Side-chain swaps in an antibody Fv directed at a YhcU family protein

The starting design is an antibody Fv that sits against a mostly helical surface of a YhcU family protein from Bacillaceae. Every structure and binding outcome described here is a computed prediction, not a measurement.

Target sequence: MKIMYAVTPEQENYMHYLLHYFYTDIFPYYFDDEQIRQFEELGILSLDHEHVTYNGTMKEAFQIISALQSLITVIEHIGEHGEHEQYEWLFERNQNILARHGITFPFQARQFTRKRVLPCSMYVPATSQWVM

Starting design: VH: EVQLVQSGAEVKKPGESLKISCKGSGYDFPKYEIGWVRQMPGKGLEWMGDIISELNLIYYSEKFKVQVTISADKSISTAYLQWSSLKASDTAMYYCARGEPKYGQAFAYWGQGTLVTVSS VL: DIVMTQTPLSLSVTPGQPASISCRSSQSLINASGKIYLHWYLQKPGQSPQLLIYEGSNRYEGVPDRFSGSGSGTDFTLKISRVEAEDVGVYYCMQNLVAPITFGQGTKVEIK

Here is the predicted structure of the unmutated complex.
Amino acid sequence: MKIMYAVTPEQENYMHYLLHYFYTDIFPYYFDDEQIRQFEELGILSLDHEHVTYNGTMKEAFQIISALQSLITVIEHIGEHGEHEQYEWLFERNQNILARHGITFPFQARQFTRKRVLPCSMYVPATSQWVM
Amino acid sequence: EVQLVQSGAEVKKPGESLKISCKGSGYDFPKYEIGWVRQMPGKGLEWMGDIISELNLIYYSEKFKVQVTISADKSISTAYLQWSSLKASDTAMYYCARGEPKYGQAFAYWGQGTLVTVSS
Amino acid sequence: DIVMTQTPLSLSVTPGQPASISCRSSQSLINASGKIYLHWYLQKPGQSPQLLIYEGSNRYEGVPDRFSGSGSGTDFTLKISRVEAEDVGVYYCMQNLVAPITFGQGTKVEIK
């Protein structure tokens, strides 16, 4: 059963897309498969749809989307340039926003400074044109 | 020394556009948050939004999101606040301020303010 | 949005006497690691705001030790042990735990 926020279906799908995007397009560059599986088991970047009925608003959905987009932007910047210490406060801001909505993102900027070497098929960035 | 210098006072009519500026000096401008804070006459402080120009990352207060545009030009270390169509209710003092990571991202440095008066 | 409520909104103090300003937030301003996201500013007449206290209790550079901040969770206090003429102005609390960043309504401090 899907708990409906006061948003359009397209906006709700985009929020879920962004939550999943970390698992498909971010985490594989920095963590191995066992770590990523553990993140799923711990409920990292998940909404609890089964235990709470809530009346989300368009404002709350935008706060979540904005926080996820900000984290993606910062992570990609750190991965390109390697500097992380000046962006820990941005991780803090967006982690606090997500935590207010029950979404866990327990990472530090320093964990995104060094991409793993991936198979060639994994080097194709697919997400600058991602839409719902 | 860190300085934020804002553009001068403006007197405008409803419906006119306006772009005010905040020039930062004495630091690596694109790496720091510049926030915009409104103070209506006789009223308190309201955060409008902020920008981190190195990342082109902009946060808006929902109240102001459709009313103003926040931007920056990194090449001249300048942040902007702009309206496409001013209203009389936009009459206020507007401050820019820089967040400081070592002080919990509190606004440690402030511009002198830009008074915007909108009247018919 | 986190609502910040200051009391009193106005305070008239005899020089040399203490002053105390309360700030209450609608939600806790402490994150899971115990970091406090509450800051205090003073706006003197005709001036830009200036930072006084950051992260609940730390004095900003150059702020006299007669200013102190305390509190946790949702209840915070700014104290001035002996009010001087230069302390006149409006005091604001601010939270930056989450966006939007929000301020209290302000407390105007005057000398009797």

Residues are numbered sequentially along each chain, not by an antibody convention. The heavy chain covers target His77, Tyr87, Trp89 and Leu90, and pairs its own Glu33 and Asp50 with target Arg93. The light chain meets target Glu92, Asn96, Ile97 and Arg100. This design is the first running best, and each round alters the running best of the moment.

Round 1. Heavy-chain E54Q is paired with light-chain Y37N. Glu54 hydrogen-bonds to target His77 and Tyr87, and Tyr37 to target Glu92 and Asn96. Think of the pair as a predicted downgrade to binding. Gln54 loses the bond to His77, Asn37 makes no lasting contact, and light-chain Lys35 loses its salt bridge to Glu92. A new bond from light-chain Asn31 to Glu92 apparently cannot compensate.

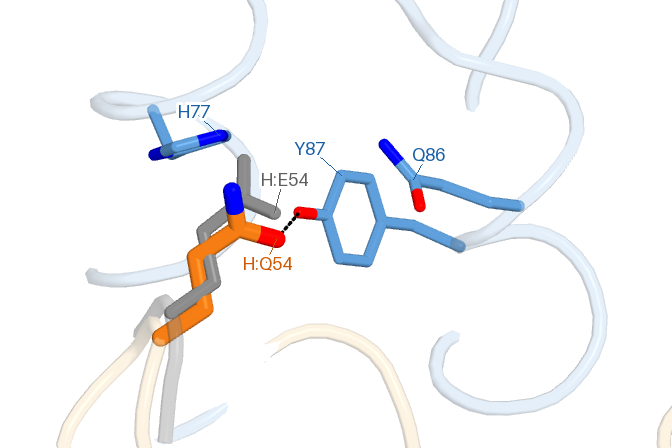
Heavy-chain E54Q beside target His77, Gln86 and Tyr87, with the old side chain gray, the new one orange and target residues blue. The close-ups each come from a single predicted structure, whose polar contacts are dashed; the description keeps to bonds found in a majority of the models.

Round 2. Heavy-chain E54I/Y59L changes Glu54 along with Tyr59, which hydrogen-bonds to target Ser70 and Asn94 and rests against Leu90 and Arg93. Once these swaps are made, the binder is expected to grip more loosely than the running best. Ile54 still touches His77, but Leu59 only grazes Arg93. Lost hydrogen bonds are a likely cause, though the swaps cannot be judged separately.

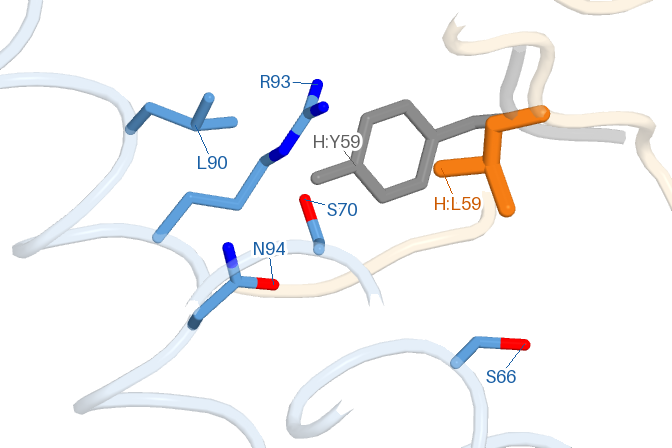
Heavy-chain Y59L among target Ser70, Leu90, Arg93 and Asn94.

Round 3. Heavy-chain E54Q/L55N alters neighbors that both contact target His77 and Tyr87. In predicted binding, this variant is severely impaired. Gln54 behaves as in round 1, while Asn55 trades packing against both rings for a hydrogen bond to His77. The rings may need nonpolar cover, although Gln54 could share the blame.

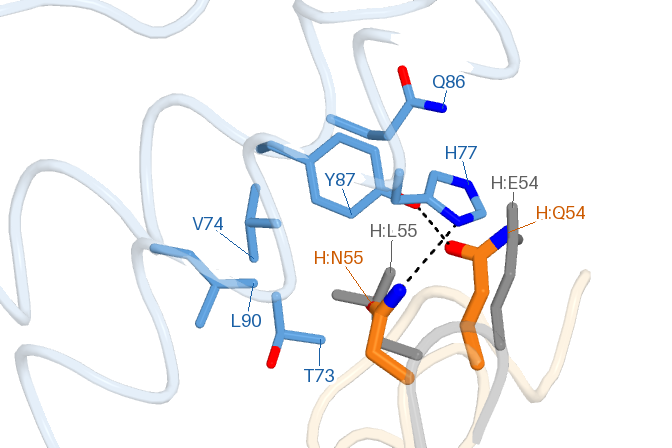
Heavy-chain E54Q/L55N near target Thr73, Val74, His77 and Tyr87.

Round 4. Heavy-chain E33Y accompanies light-chain L97D. Glu33 lies against target Trp89 and forms a salt bridge with Arg93, while Leu97 holds target Asn96 by packing and a backbone hydrogen bond. Computationally, the variant binds far less favorably than the running best. No reliable pose emerges, so crowding by tyrosine and the cost of burying aspartate remain conjectures.

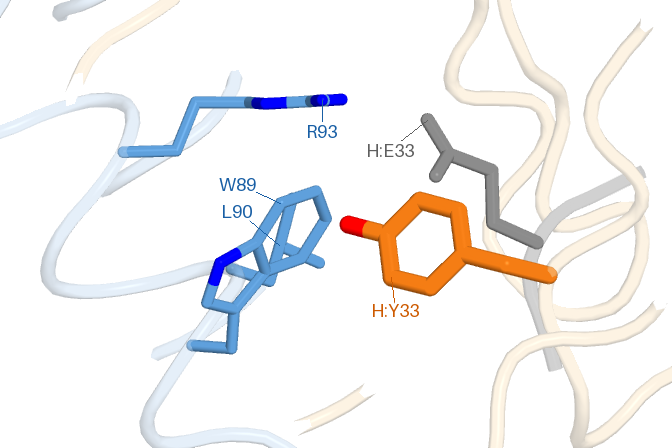
Heavy-chain E33Y with target Trp89, Leu90 and Arg93.

Round 5. Heavy-chain E33R and light-chain Y37V replace the acid beside target Arg93 and the tyrosine bonded to target Glu92 and Asn96. The predicted outcome is a large loss of binding. The binder's placement is uncertain, but repulsion between Arg33 and Arg93 could contribute, as could the missing tyrosine hydroxyl.

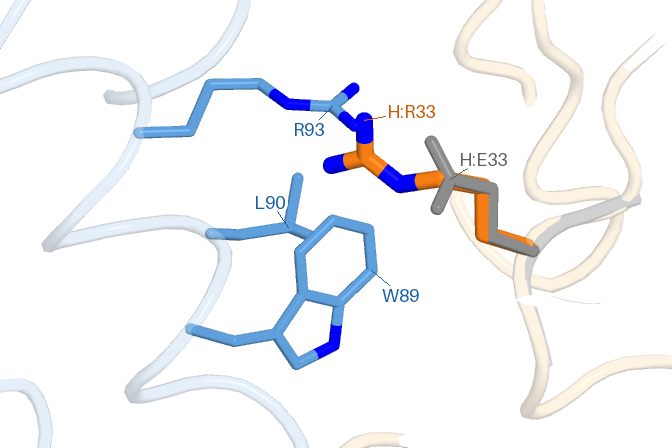
Heavy-chain E33R, overlaid on the earlier design's pose, with target Trp89, Leu90 and Arg93.

Round 6. Heavy-chain E33V alone changes the glutamate that contacts target Trp89 and Arg93. With valine present, the modelled hold on the target stays about the same. Val33 keeps the Trp89 contact without the salt bridge, which seems dispensable, perhaps because heavy-chain Asp50 also pairs with Arg93. The starting design remains the running best.

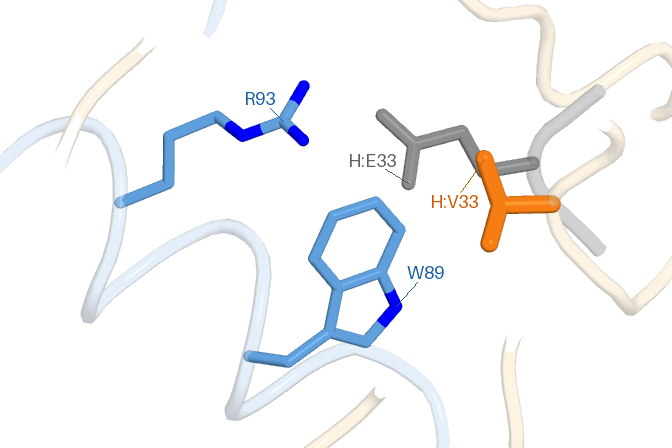
Heavy-chain E33V beside target Trp89 and Arg93.

Round 7. Heavy-chain P101Y replaces a CDR-H3 proline that only brushes target Trp89. Think of this swap as a predicted upgrade to binding. Tyr101 lies against target Glu88, Trp89 and Glu92 and hydrogen-bonds to Glu92. Its broad ring probably covers surface that proline cannot reach, and the swap is carried forward.

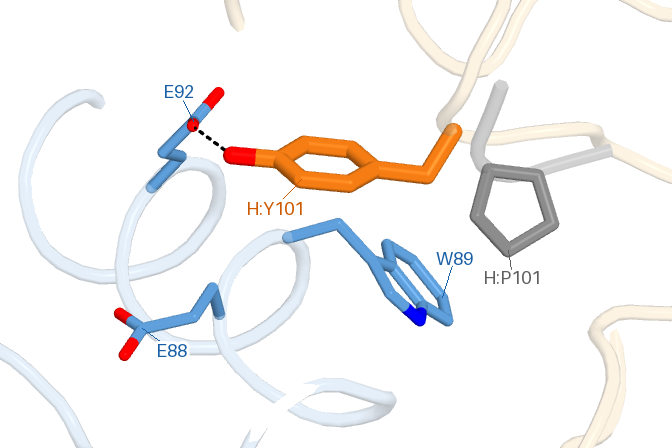
Heavy-chain P101Y with target Glu88, Trp89 and Glu92.

Round 8. Heavy-chain L57R changes a CDR-H2 leucine that now touches target Ser70, Thr73 and Leu90. Once it is made, the binder is expected to grip far more loosely than the running best. There is no trustworthy pose to inspect, but a long, charged side chain plausibly fits this uncharged patch poorly.

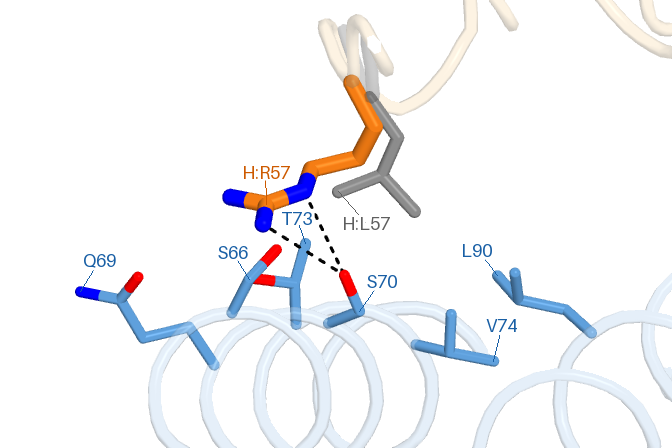
Heavy-chain L57R near target Ser70, Thr73, Val74 and Leu90.

Round 9. Light-chain I36V shortens a CDR-L1 residue with no consistent target contact. Binding-wise, the variant is predicted to be essentially unchanged. Val36 also stays clear of the target, which likely explains the indifference, and isoleucine is retained.

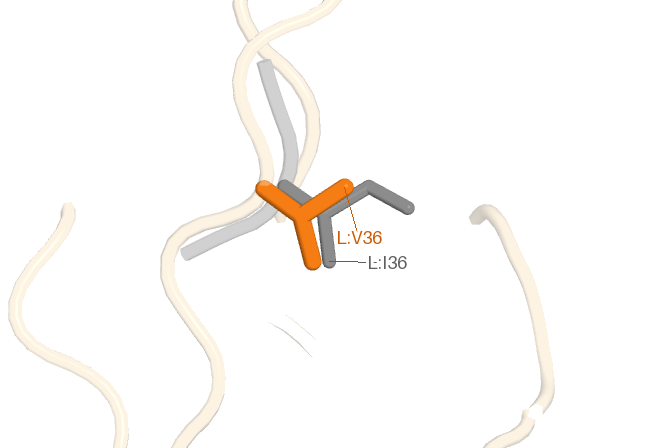
Light-chain I36V, with no target residue near enough to show.

Round 10. Heavy-chain Q105N comes with light-chain A99T. Gln105 rests on target Trp89, and Ala99 scarcely reaches target Ile97. Computationally, the variant binds more favorably than the running best, and both swaps are kept. Asn105 stays on Trp89, while Thr99 meets target Arg93. Heavy-chain Tyr101 gains target Glu85 and Gln86 but gives up Glu88 and its bond to Glu92, and heavy-chain Leu57 leaves target Leu90. The gain may reflect this overall resettling, so neither swap earns sole credit.

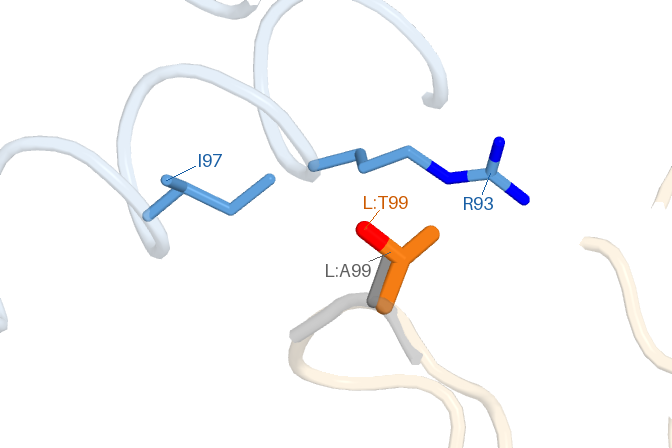
Light-chain A99T beside target Arg93 and Ile97.

Round 11. Heavy-chain K31H replaces a CDR-H1 lysine that now only skims target Gln86 and Tyr87. The computed outcome is a large loss of binding. The variant has no dependable pose, and lysine's slight contacts do not explain so great an effect.

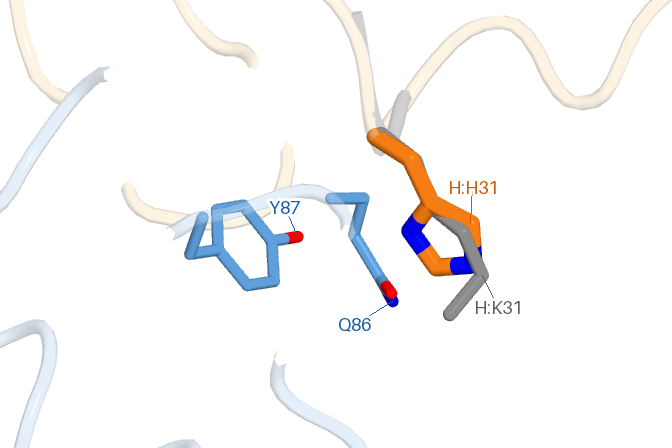
Heavy-chain K31H, overlaid on the earlier design's pose, with target Gln86 and Tyr87.

Round 12. Heavy-chain N105D turns the amide resting on target Trp89 into an acid. With aspartate present, the binder's hold is predicted to loosen. Asp105 has nearly the same shape and still touches Trp89, so the contacts show no cause. The cost of stripping water from a charged group is one possibility.

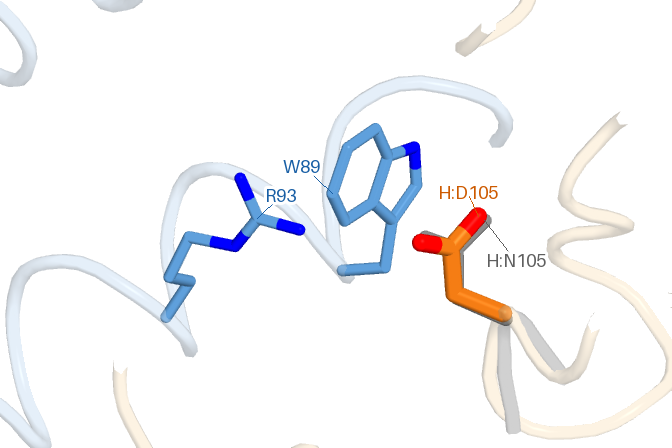
Heavy-chain N105D with target Trp89 and Arg93.

Round 13. Light-chain L97Q changes the CDR-L3 leucine that contacts target Asn96. Think of it as a neutral swap for predicted binding, and one that is not kept. Gln97 preserves both the packing and the hydrogen bond, probably because a backbone bond depends little on the side chain.

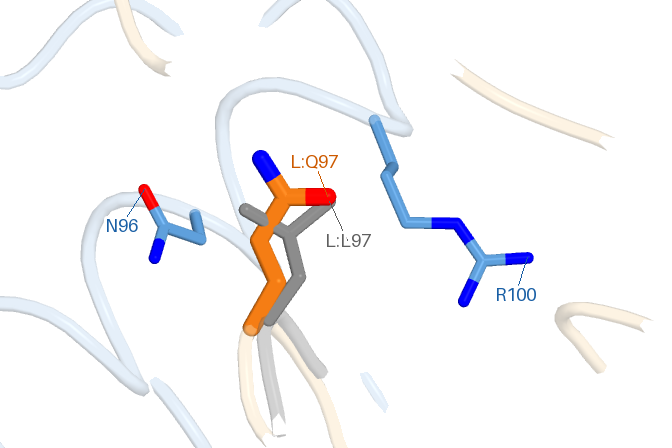
Light-chain L97Q near target Asn96 and Arg100.

Round 14. Light-chain K35H replaces the CDR-L1 lysine that lies along target Glu92 and forms a salt bridge with it. Once it is made, the modelled grip is looser than that of the running best. His35 offers Glu92 only a hydrogen bond. Shorter and mostly uncharged, histidine is likely a poorer partner for the carboxylate.

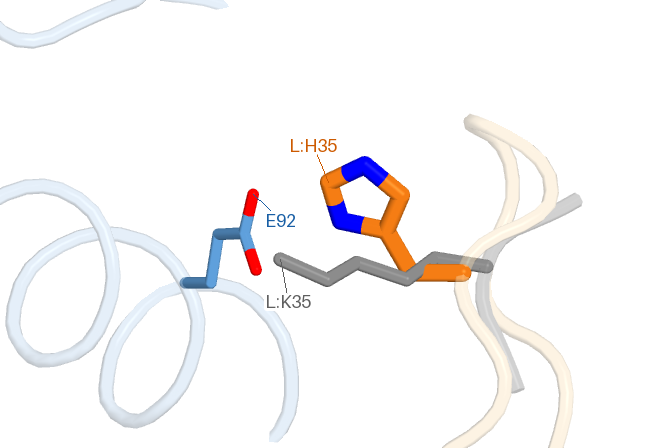
Light-chain K35H beside target Glu92.

Round 15. Heavy-chain Y101K exchanges the ring lying against target Glu85, Gln86 and Trp89 for a flexible cation. In predicted binding, the variant is impaired. Lys101 keeps Gln86 and Trp89 but loses Glu85, while heavy-chain Lys65 picks up target Phe62. As in round 7, a broad ring seems to suit this surface better.

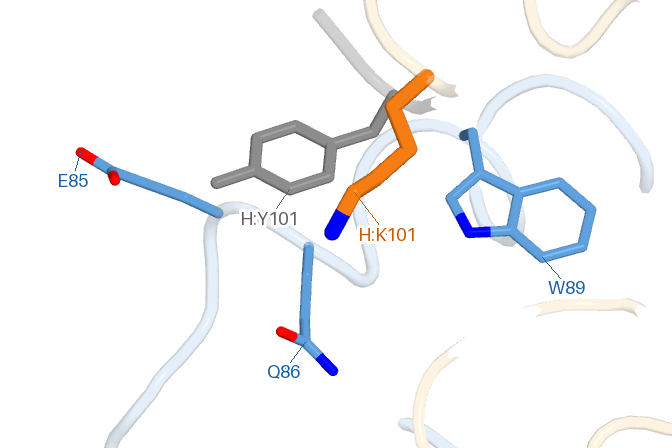
Heavy-chain Y101K with target Glu85, Gln86 and Trp89.

Round 16. Heavy-chain L57M joins light-chain T99P. Leu57 touches target Ser70 and Thr73, and Thr99 touches target Arg93. Computationally, the variant binds comparably to the running best, and neither swap is kept. Met57 adds target Leu90 and Pro99 adds target Ile97, so either these extra contacts are worth little or the swaps offset each other.

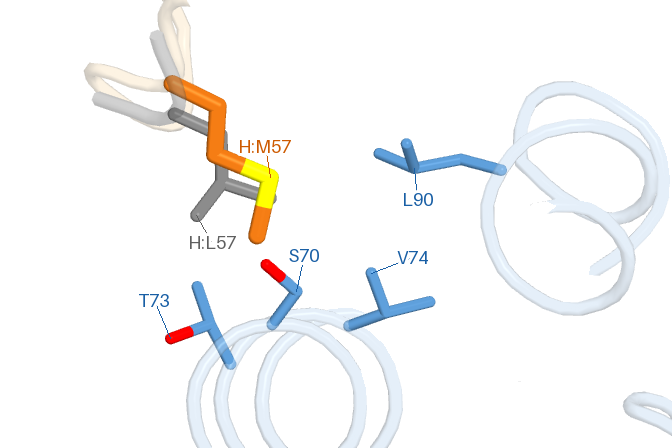
Heavy-chain L57M among target Ser70, Thr73, Val74 and Leu90.

Round 17. Heavy-chain E33S shortens the glutamate that rests on target Trp89 and pairs with Arg93. The predicted outcome is a gain in binding, and the swap is kept. Ser33 retains Trp89 without the salt bridge, and heavy-chain Ile52 now reaches target Leu90. A small polar residue may let the surfaces settle closer than glutamate or branched valine does, although valine was tried in an earlier background.

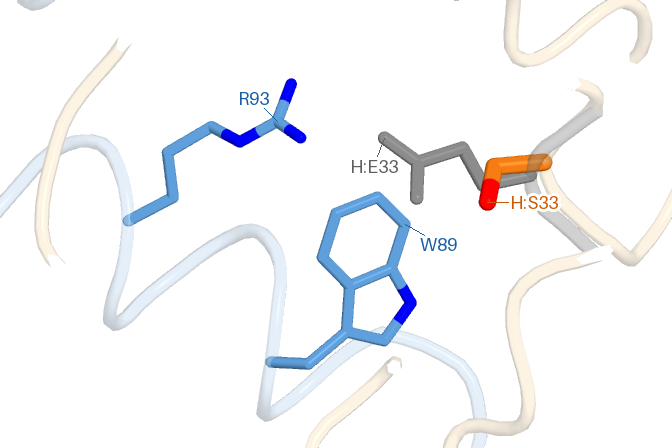
Heavy-chain E33S beside target Trp89 and Arg93.

The best design of the series carries heavy-chain E33S/P101Y/Q105N and light-chain A99T. It is predicted to bind far better than the starting design, with a confidently modelled interface.

Final design: VH: EVQLVQSGAEVKKPGESLKISCKGSGYDFPKYSIGWVRQMPGKGLEWMGDIISELNLIYYSEKFKVQVTISADKSISTAYLQWSSLKASDTAMYYCARGEYKYGNAFAYWGQGTLVTVSS VL: DIVMTQTPLSLSVTPGQPASISCRSSQSLINASGKIYLHWYLQKPGQSPQLLIYEGSNRYEGVPDRFSGSGSGTDFTLKISRVEAEDVGVYYCMQNLVTPITFGQGTKVEIK

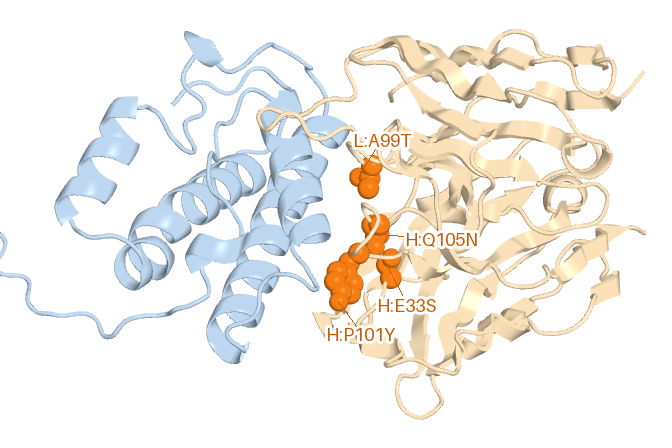
The whole final complex, with the target pale blue, the binder pale orange and side chains that differ from the start as orange spheres.

Around target Trp89, the predictions favor uncharged heavy-chain residues: a small serine at 33, an aromatic ring at 101 and an amide at 105. Asparagine's advantage over glutamine there is seen only together with light-chain Thr99. Charge pairing appears useful between light-chain Lys35 and target Glu92, while heavy-chain Asp50, never varied, remains the partner of target Arg93.

The predictions also favor keeping nonpolar side chains at heavy-chain 55 and 57, and the hydrogen-bonding groups of heavy-chain Glu54 and Tyr59 and light-chain Tyr37, though most of that evidence comes from paired swaps. In the heavy chain they argue against histidine at 31, arginine at 57, lysine at 101, aspartate at 105 and, less certainly, bulky residues at 33. In the light chain they argue against exchanging Lys35 for histidine.